Mutating a minibinder against a Fusobacterium nucleotidyltransferase domain protein

The target is a LicD/FKTN/FKRP nucleotidyltransferase domain-containing protein from Fusobacterium.

Target sequence: MRKILRKPINSVRSYYFRKNVEHTFQKILDTLKQENIDFFLVFGTLLGAIREKDFIKHDLDLDFGVWENIDFKLLRKILENNGFLLKSQIKLSNNKSIEYQNYIDIKTKISIDFYKFTRKKAKVLYYDFLREENISYTESIKKNGGLFVYKYEFKKFSLDDYFFKSKKCKIIKEYDEFLEKVYGSNYMTPIKYMDTYLITKEQEYIKNELGKVTYF

Starting binder sequence: MDREEIQDTYYFFDAIVNNPDYVKLLYLEAAKAGVDLSDFAPNEEGYRKFGEELKEYKPELAEELKK

Predicted complex (target, then binder):
Amino acid sequence: MRKILRKPINSVRSYYFRKNVEHTFQKILDTLKQENIDFFLVFGTLLGAIREKDFIKHDLDLDFGVWENIDFKLLRKILENNGFLLKSQIKLSNNKSIEYQNYIDIKTKISIDFYKFTRKKAKVLYYDFLREENISYTESIKKNGGLFVYKYEFKKFSLDDYFFKSKKCKIIKEYDEFLEKVYGSNYMTPIKYMDTYLITKEQEYIKNELGKVTYF
Amino acid sequence: MDREEIQDTYYFFDAIVNNPDYVKLLYLEAAKAGVDLSDFAPNEEGYRKFGEELKEYKPELAEELKK
Repeated sequence: MRKILRKPINSVRSYYFRKNVEHTFQKILDTLKQENIDFFLVFGTLLGAIREKDFIKHDLDLDFGVWENIDFKLLRKILENNGFLLKSQIKLSNNKSIEYQNYIDIKTKISIDFYKFTRKKAKVLYYDFLREENISYTESIKKNGGLFVYKYEFKKFSLDDYFFKSKKCKIIKEYDEFLEKVYGSNYMTPIKYMDTYLITKEQEYIKNELGKVTYF
Repeated sequence: MDREEIQDTYYFFDAIVNNPDYVKLLYLEAAKAGVDLSDFAPNEEGYRKFGEELKEYKPELAEELKK
């Protein structure tokens, strides 16, 4: 029974998300603005804002980018004092740099992702963390000592003001180039089963690095 | 099952298992997916009984998260 409930659970989760996400969106935005945390919409949340003027139909989380100078320990203190809980984080194995944190809204149980973007002179770097093909994330972490690390390079981009769901936020000004690199040149065409967080094959595998996941 | 999926499912049930409207919605989605619901009649008593079954799933997920 439990295994065959995965599909029905995900259908109801998607419906629940759409009914409750504006509460969590308002709450996280107000918290981050009050504390002067720089953030911007990325991935599925940015795609929804640009293409749909709404959250994507089957979305299950909120996606935010933060800059490389973020203090993730301070971010945790702020969010845990404002009705969120840290669910997980990922560190690079070599320098122990936190690259990703995932939070949950205590009230709605809606998930919020923070992805670190690193500014360089002519580009912006992003590290993605992937499981070994054909095994689960849990199995991959156990087998390999962590997740595989892939580096993405974006052309230097800036932020712009944007109104989304009646809230002022920041988006990637060059969102067309960003979304095209992530989702492909046809990202503006909604395809029923293709609204996933697909990253193009332009990533570089980082051989002597691992993503170390901590669950809380 | 992945730990993240277990955790997400745990929090989802925490959000909805005591809400009869969401419990009925999950029942109906399970029926559409071909889940065997013969133990739970398609009426208010069956939905309620299904909801009680779901409540027992939550502590099982919590035990998995401790591993």

All structures and outcomes here are computed rather than measured, and real binding may differ.

Variant 1. Thr9Tyr replaces a threonine in binder helix 1 that only grazes target Ile9. The change is predicted to help binding. Tyr9 lies against target Met1, Arg6, Ile9 and Arg13 and hydrogen-bonds to Asn10, although binder Tyr57 loses contact with target Arg2. The large ring probably fills space that threonine leaves empty. This variant becomes the parent, the design on which further mutations are made.

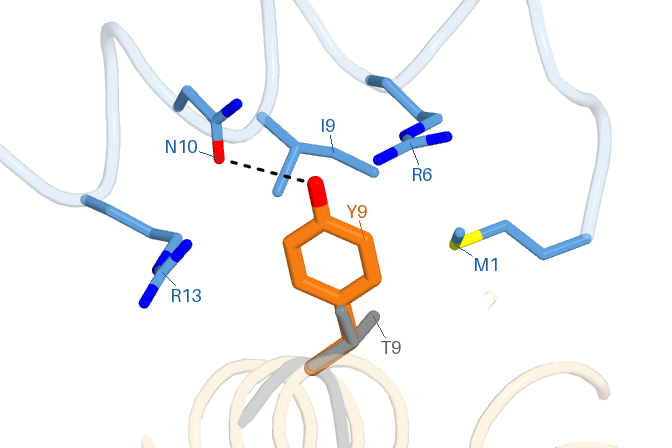
Thr9Tyr, with the old side chain in gray, the new one in orange, and target Met1, Arg6, Ile9, Asn10 and Arg13 in blue. Here and below, any dashes link polar atoms that lie close in one sampled model; the discussion ignores those that don't recur across predictions.

Variant 2. Tyr22Glu alters a helix 2 tyrosine that rests on target Tyr15 and Tyr16 and hydrogen-bonds to Asn20. When modelled, the mutation hurts binding severely. Glu22 trades these contacts for a salt bridge to target Lys19, which apparently cannot make up for the lost aromatic packing. The parent is kept.

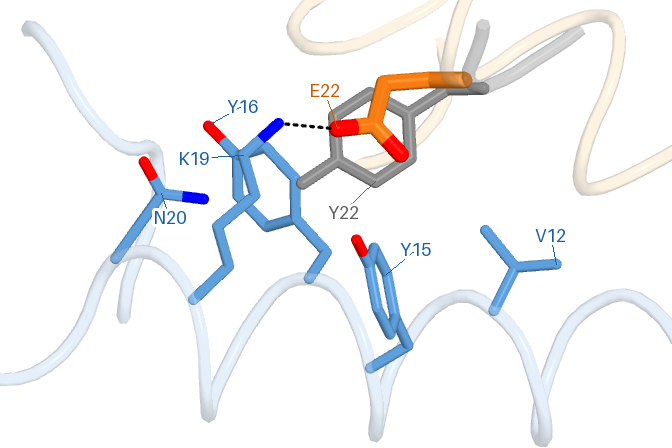
Tyr22Glu beside target Tyr15, Tyr16, Lys19 and Asn20.

Variant 3. Ala15Asn enlarges a helix 1 residue tucked against target Tyr16 and Lys109. Binding drops sharply, according to the model. Asn15 still touches Lys109 and adds hydrogen bonds to target Tyr16 and the backbone of Thr108, but binder Ile16 loses its contact with that tyrosine. The new bonds may not repay the cost of crowding a snug site and stripping water from an amide. Alanine stays.

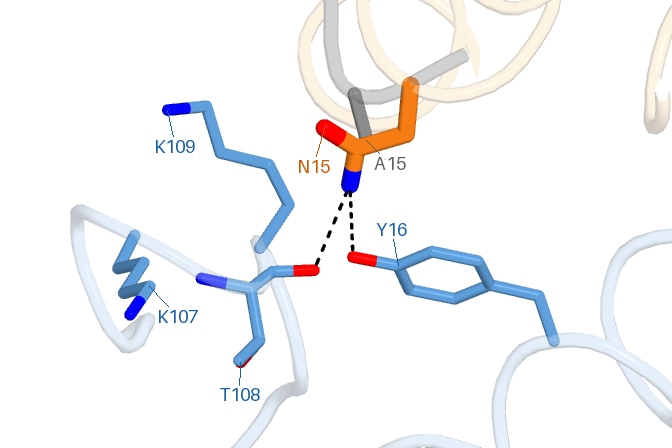
Ala15Asn with target Tyr16, Thr108 and Lys109.

Variant 4. Tyr9Asn, Tyr11His, Glu29Gln and Ala30Phe come together. In the parent, Tyr9 covers the patch around target Ile9, and Tyr11 meets target Lys87, Ile104 and Lys109. In helix 2, Glu29 touches target Pro8, Ser11 and Val12, and Ala30 touches the same proline. Relative to the parent, the set greatly reduces predicted binding and is discarded. No reliable pose emerges, so contacts cannot show which mutation is responsible.

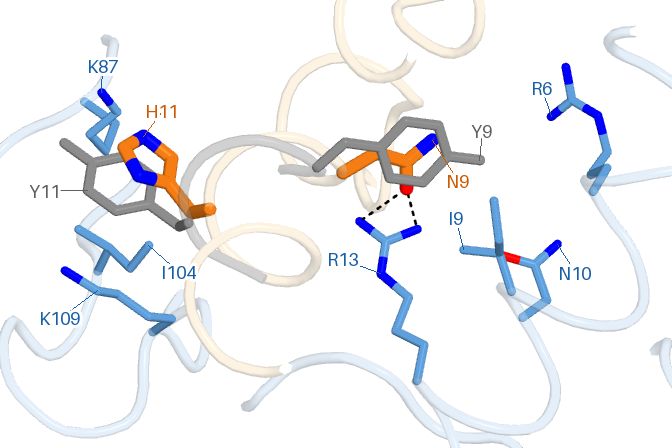
Tyr9Asn and Tyr11His with target Ile9, Arg13, Lys87, Ile104 and Lys109.

Variant 5. The mutations are Asp2Ser, Arg3His, Tyr22Ile and Val35Glu. Binder Asp2 lies along target Ser136 and Tyr137, hydrogen-bonding to Tyr137 and Thr138, while Arg3 contacts target Thr138 and Tyr215. Tyr22 rests on target Tyr15 and Tyr16, and loop residue Val35 on target Ile4 and Leu5. Of the two designs, the parent is by far the better predicted binder and is retained. The variant cannot be placed with confidence; lost hydrogen bonds and lost nonpolar packing could both contribute.

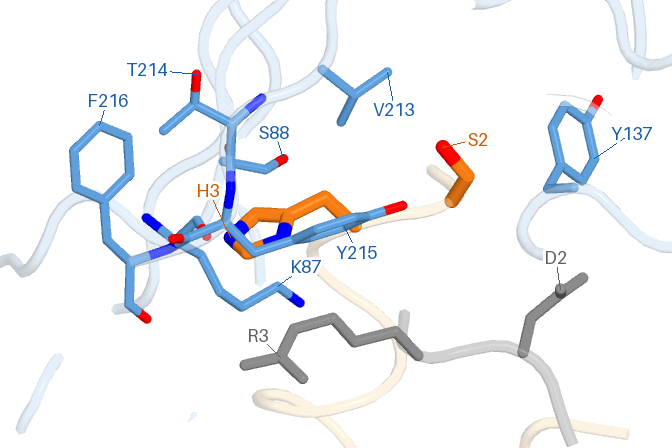
Asp2Ser and Arg3His laid onto the parent's pose, near target Lys87, Tyr137 and Tyr215.

Variant 6. Met1Thr changes the binder's first residue, which touches the target's own Met1. The change is expected to hurt binding. Thr1 instead meets target Tyr137 and hydrogen-bonds to Tyr215, and binder Glu4 gains a hydrogen bond to target Ser88. However, the backbone of binder Arg3 loses its bond to target Thr138. The rearranged terminus may fit less well, though the contacts give no clear explanation. Methionine stays.

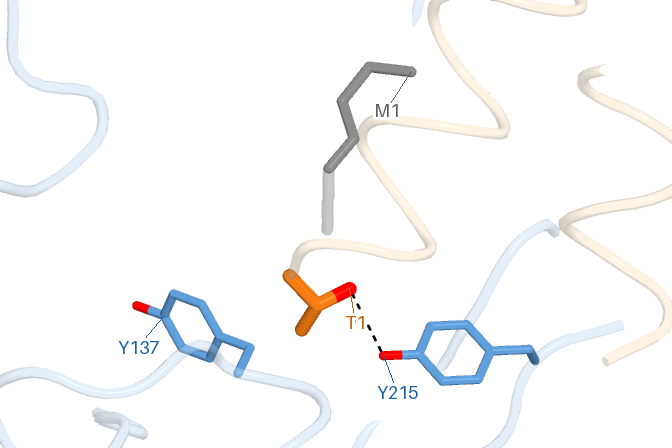
Met1Thr with target Tyr137 and Tyr215, the parent laid onto the variant's pose.

Variant 7. Phe12Met replaces a helix 1 ring seated on target Ile9, Val12 and Arg13. On computed evaluation, the mutation hurts binding badly. Met12 contacts target Tyr16 and Lys109 instead, binder Phe13 leaves target Ile9, and binder Asp14 loses its salt bridge to Lys109. A flexible chain probably cannot fill the ring's seat or steady its neighbours. The parent is unchanged.

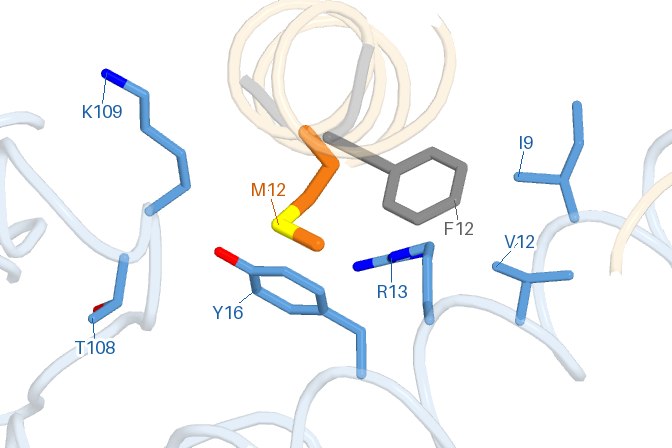
Phe12Met among target Ile9, Val12, Arg13, Tyr16 and Lys109.

Variant 8. This variant combines Tyr9Asp, Phe13Ile, Val17Leu and Tyr22Met. Binder Tyr9 and Phe13 both cover target Met1 and Ile9, Tyr22 covers target Tyr15 and Tyr16, and Val17 has no lasting contact. Modelled binding falls steeply. The pose shifts, and binder Asp2 loses its hydrogen bonds to the target backbone. Asp9 forms a salt bridge with target Arg13, Met22 holds only target Tyr16, and neither Ile13 nor Leu17 engages steadily. The loss of aromatic surface is a plausible cause, but no single mutation can be blamed. None is kept.

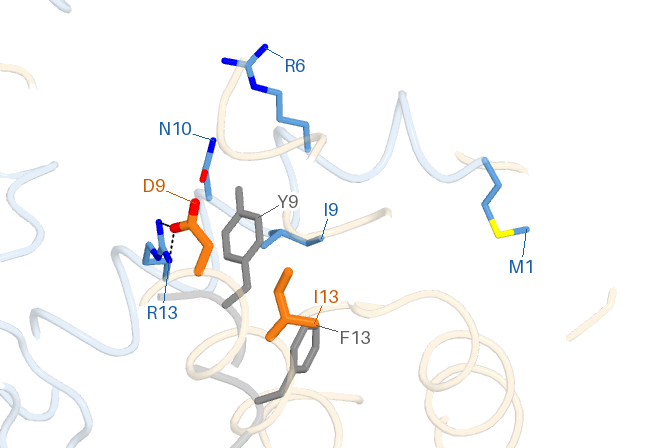
Tyr9Asp and Phe13Ile with target Met1, Arg6, Ile9, Asn10 and Arg13.

Variant 9. Lys24Arg alters a helix 2 residue with no stable target contact. Its predicted effect on binding is essentially nothing. Arg24 keeps the charge and also stays clear of the target, which likely explains the result. Binder Tyr9 slips off target Arg6, and binder Glu29 off target Ser11, suggesting that these contacts matter little. The parent keeps lysine.

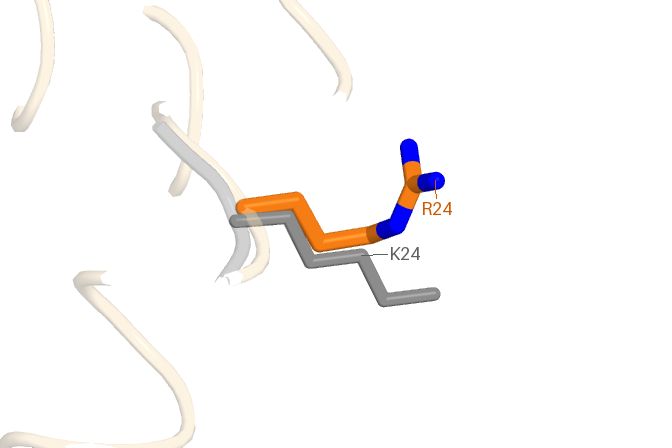
Lys24Arg, with no target residue near enough to be drawn.

Variant 10. The mutations are Arg3Ile, Gln7Met, Val23Phe and Leu26Ile. In helix 1, Arg3 contacts target Thr138 and Tyr215, while Gln7 merely brushes target Lys87, Tyr215 and Phe216. In helix 2, Val23 has no steady partner, and Leu26 sits on target Pro8, Ile9 and Val12. Between parent and variant, the better predicted binder is the variant, which becomes the new parent. Met7 settles against target Lys87 and Tyr215, Ile3 keeps Tyr215 but loses the bond to Thr138, and binder Glu4 gains packing and a hydrogen bond with Tyr215. Ile26 retains target Ile9 and Val12, while Phe23 makes no steady contact. Closer packing around target Tyr215 may explain the gain, although no mutation is tested alone.

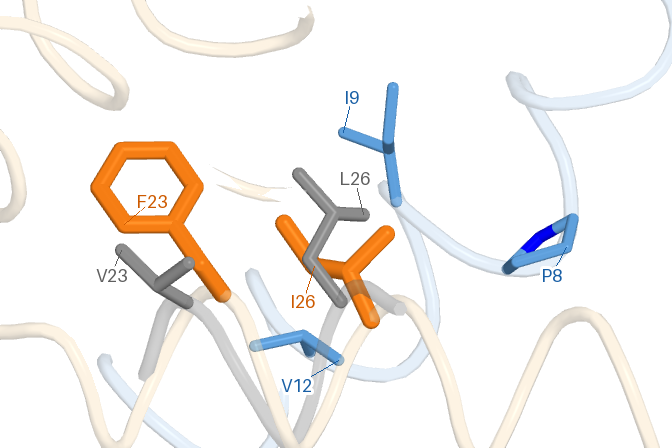
Leu26Ile and Val23Phe with target Pro8, Ile9 and Val12.

Variant 11. Phe13Val, Ala15Asn, Tyr22Gln and Ile26Leu are applied to the new parent. Binder Phe13 touches target Met1 and Ile9, Ala15 and Tyr22 share target Tyr16, and Ile26 meets target Ile9 and Val12. The combination is predicted to hurt binding greatly and is dropped. It yields no dependable pose, but the result agrees with the earlier single mutations at binder positions 15 and 22.

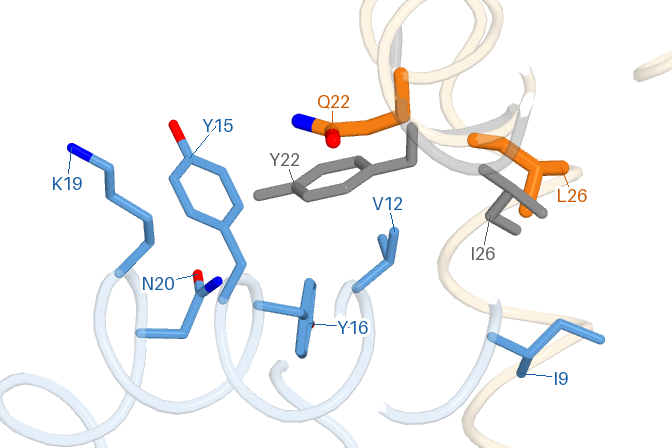
Tyr22Gln and Ile26Leu laid onto the parent's pose, with target Ile9, Val12, Tyr15 and Tyr16.

Variant 12. Tyr11Phe, Ala30Glu, Asp36Thr and Tyr57Phe are made together. Binder Tyr11 lies on target Lys87, Ile104 and Lys109, Ala30 touches target Pro8, and loop residue Asp36 has no steady contact. In helix 3, Tyr57 rests on target Met1 and Leu5 and hydrogen-bonds to the backbone of Arg2. Evaluated in the model, the set weakens binding markedly. The pose is uncertain, so lost hydroxyl groups and a charge beside the proline are only possible causes. The parent stands.

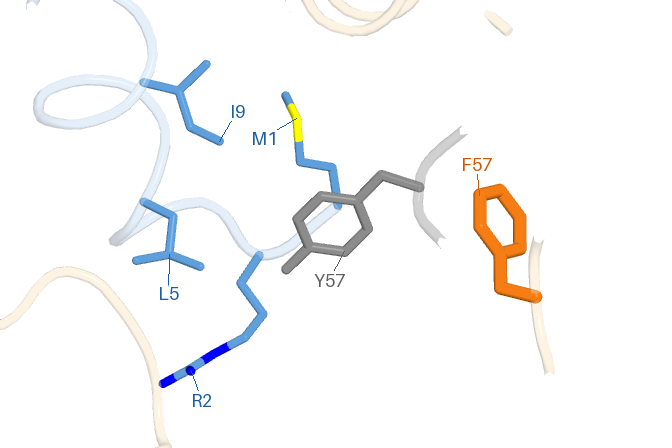
Tyr57Phe laid onto the parent's pose, with target Met1, Arg2, Leu5 and Ile9.

Variant 13. The mutations are Asp2Ala, Glu4Pro, Glu29Lys and Tyr57Leu. Binder Asp2 hydrogen-bonds to target Tyr137 and Thr138, Glu4 to target Tyr215, and Tyr57 to target Arg2, while Glu29 touches target Pro8 and Ser11. Predicted binding drops far below that of the parent, which is kept. No trustworthy pose is found. Alanine cannot make aspartate's side-chain hydrogen bonds, and removing negative charge may be costly against a target helix rich in arginine and lysine.

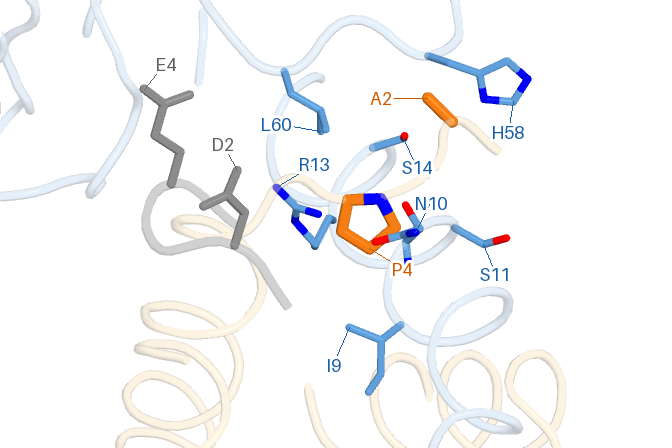
Asp2Ala and Glu4Pro laid onto the parent's pose, with target residues including Asn10, Arg13, His58 and Leu60.

Variant 14. This variant carries Glu4Asp, Leu25Val, Glu29Ile and Val35Thr. Binder Glu4 reaches target Tyr215, Leu25 lies on target Val12 and Tyr15, Glu29 on target Pro8 and Ser11, and Val35 on target Ile4 and Leu5. The expected effect is a large reduction in binding, so the parent remains. Shorter reach and β-branched residues, which suit helices poorly, may contribute, but there is no reliable pose to confirm this.

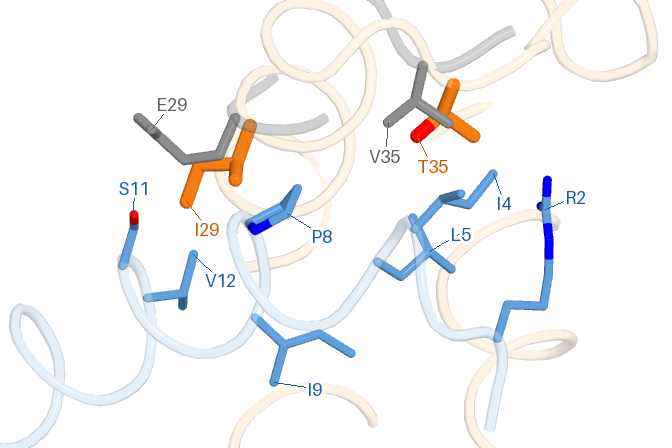
Glu29Ile and Val35Thr laid onto the parent's pose, with target Ile4, Leu5, Pro8 and Ser11.

Variant 15. Glu29Trp changes only the helix 2 glutamate that lies against target Pro8 and Ser11. Of the two designs, the parent is much the better predicted binder. The variant has no well-defined pose; the indole may simply be too bulky for this site.

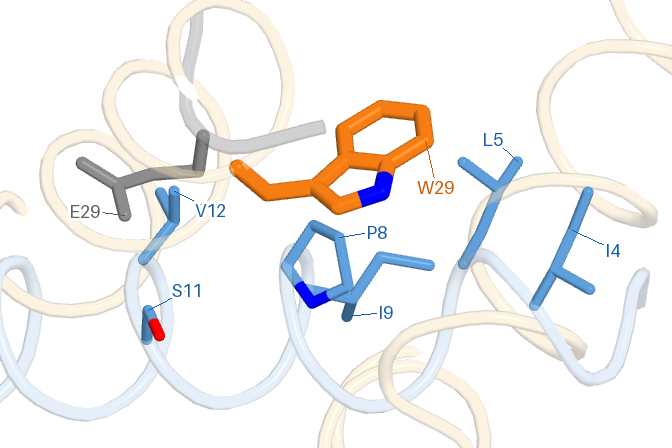
Glu29Trp laid onto the parent's pose, with target Pro8, Ser11 and Val12.

The best design overall is variant 10, which carries Arg3Ile, Gln7Met, Thr9Tyr, Val23Phe and Leu26Ile. Its interface is modelled with confidence, and it is predicted to bind far better than the starting design.

Final binder sequence: MDIEEIMDYYYFFDAIVNNPDYFKLIYLEAAKAGVDLSDFAPNEEGYRKFGEELKEYKPELAEELKK

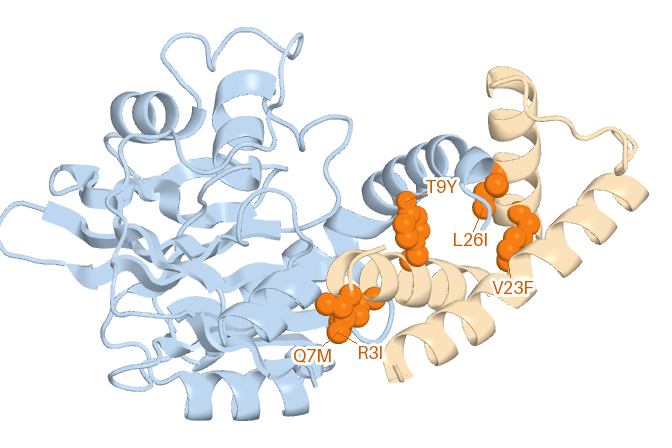
The final complex, with the target in pale blue, the binder in pale orange, and side chains that differ from the start as orange spheres.

The predictions favor a binder that covers the target's N-terminal helical region, especially Ile9, Val12, Tyr15 and Tyr16, with aromatic and aliphatic side chains. Single mutations give the clearest support to binder Tyr9, Phe12 and Tyr22, and to a small alanine at position 15. Binder Phe13, Ile16, Leu25 and Ile26 extend this surface. Nonpolar Ile3 and Met7 beside target Tyr215 are favored only as part of a group.

Around this core, the favored design keeps Tyr11 against target Ile104 and Tyr57 against target Leu5. It also keeps acidic residues, with Asp2 at target Tyr137 and Thr138, Asp8 at target Arg13 and Lys87, and Asp14 at target Lys109, though none of these positions is tested alone. The predictions argue against trading the core rings for charged or flexible side chains, and against asparagine at binder position 15, tryptophan at 29 or threonine at 1. A new hydrogen bond or salt bridge appears to be a poor exchange for established packing.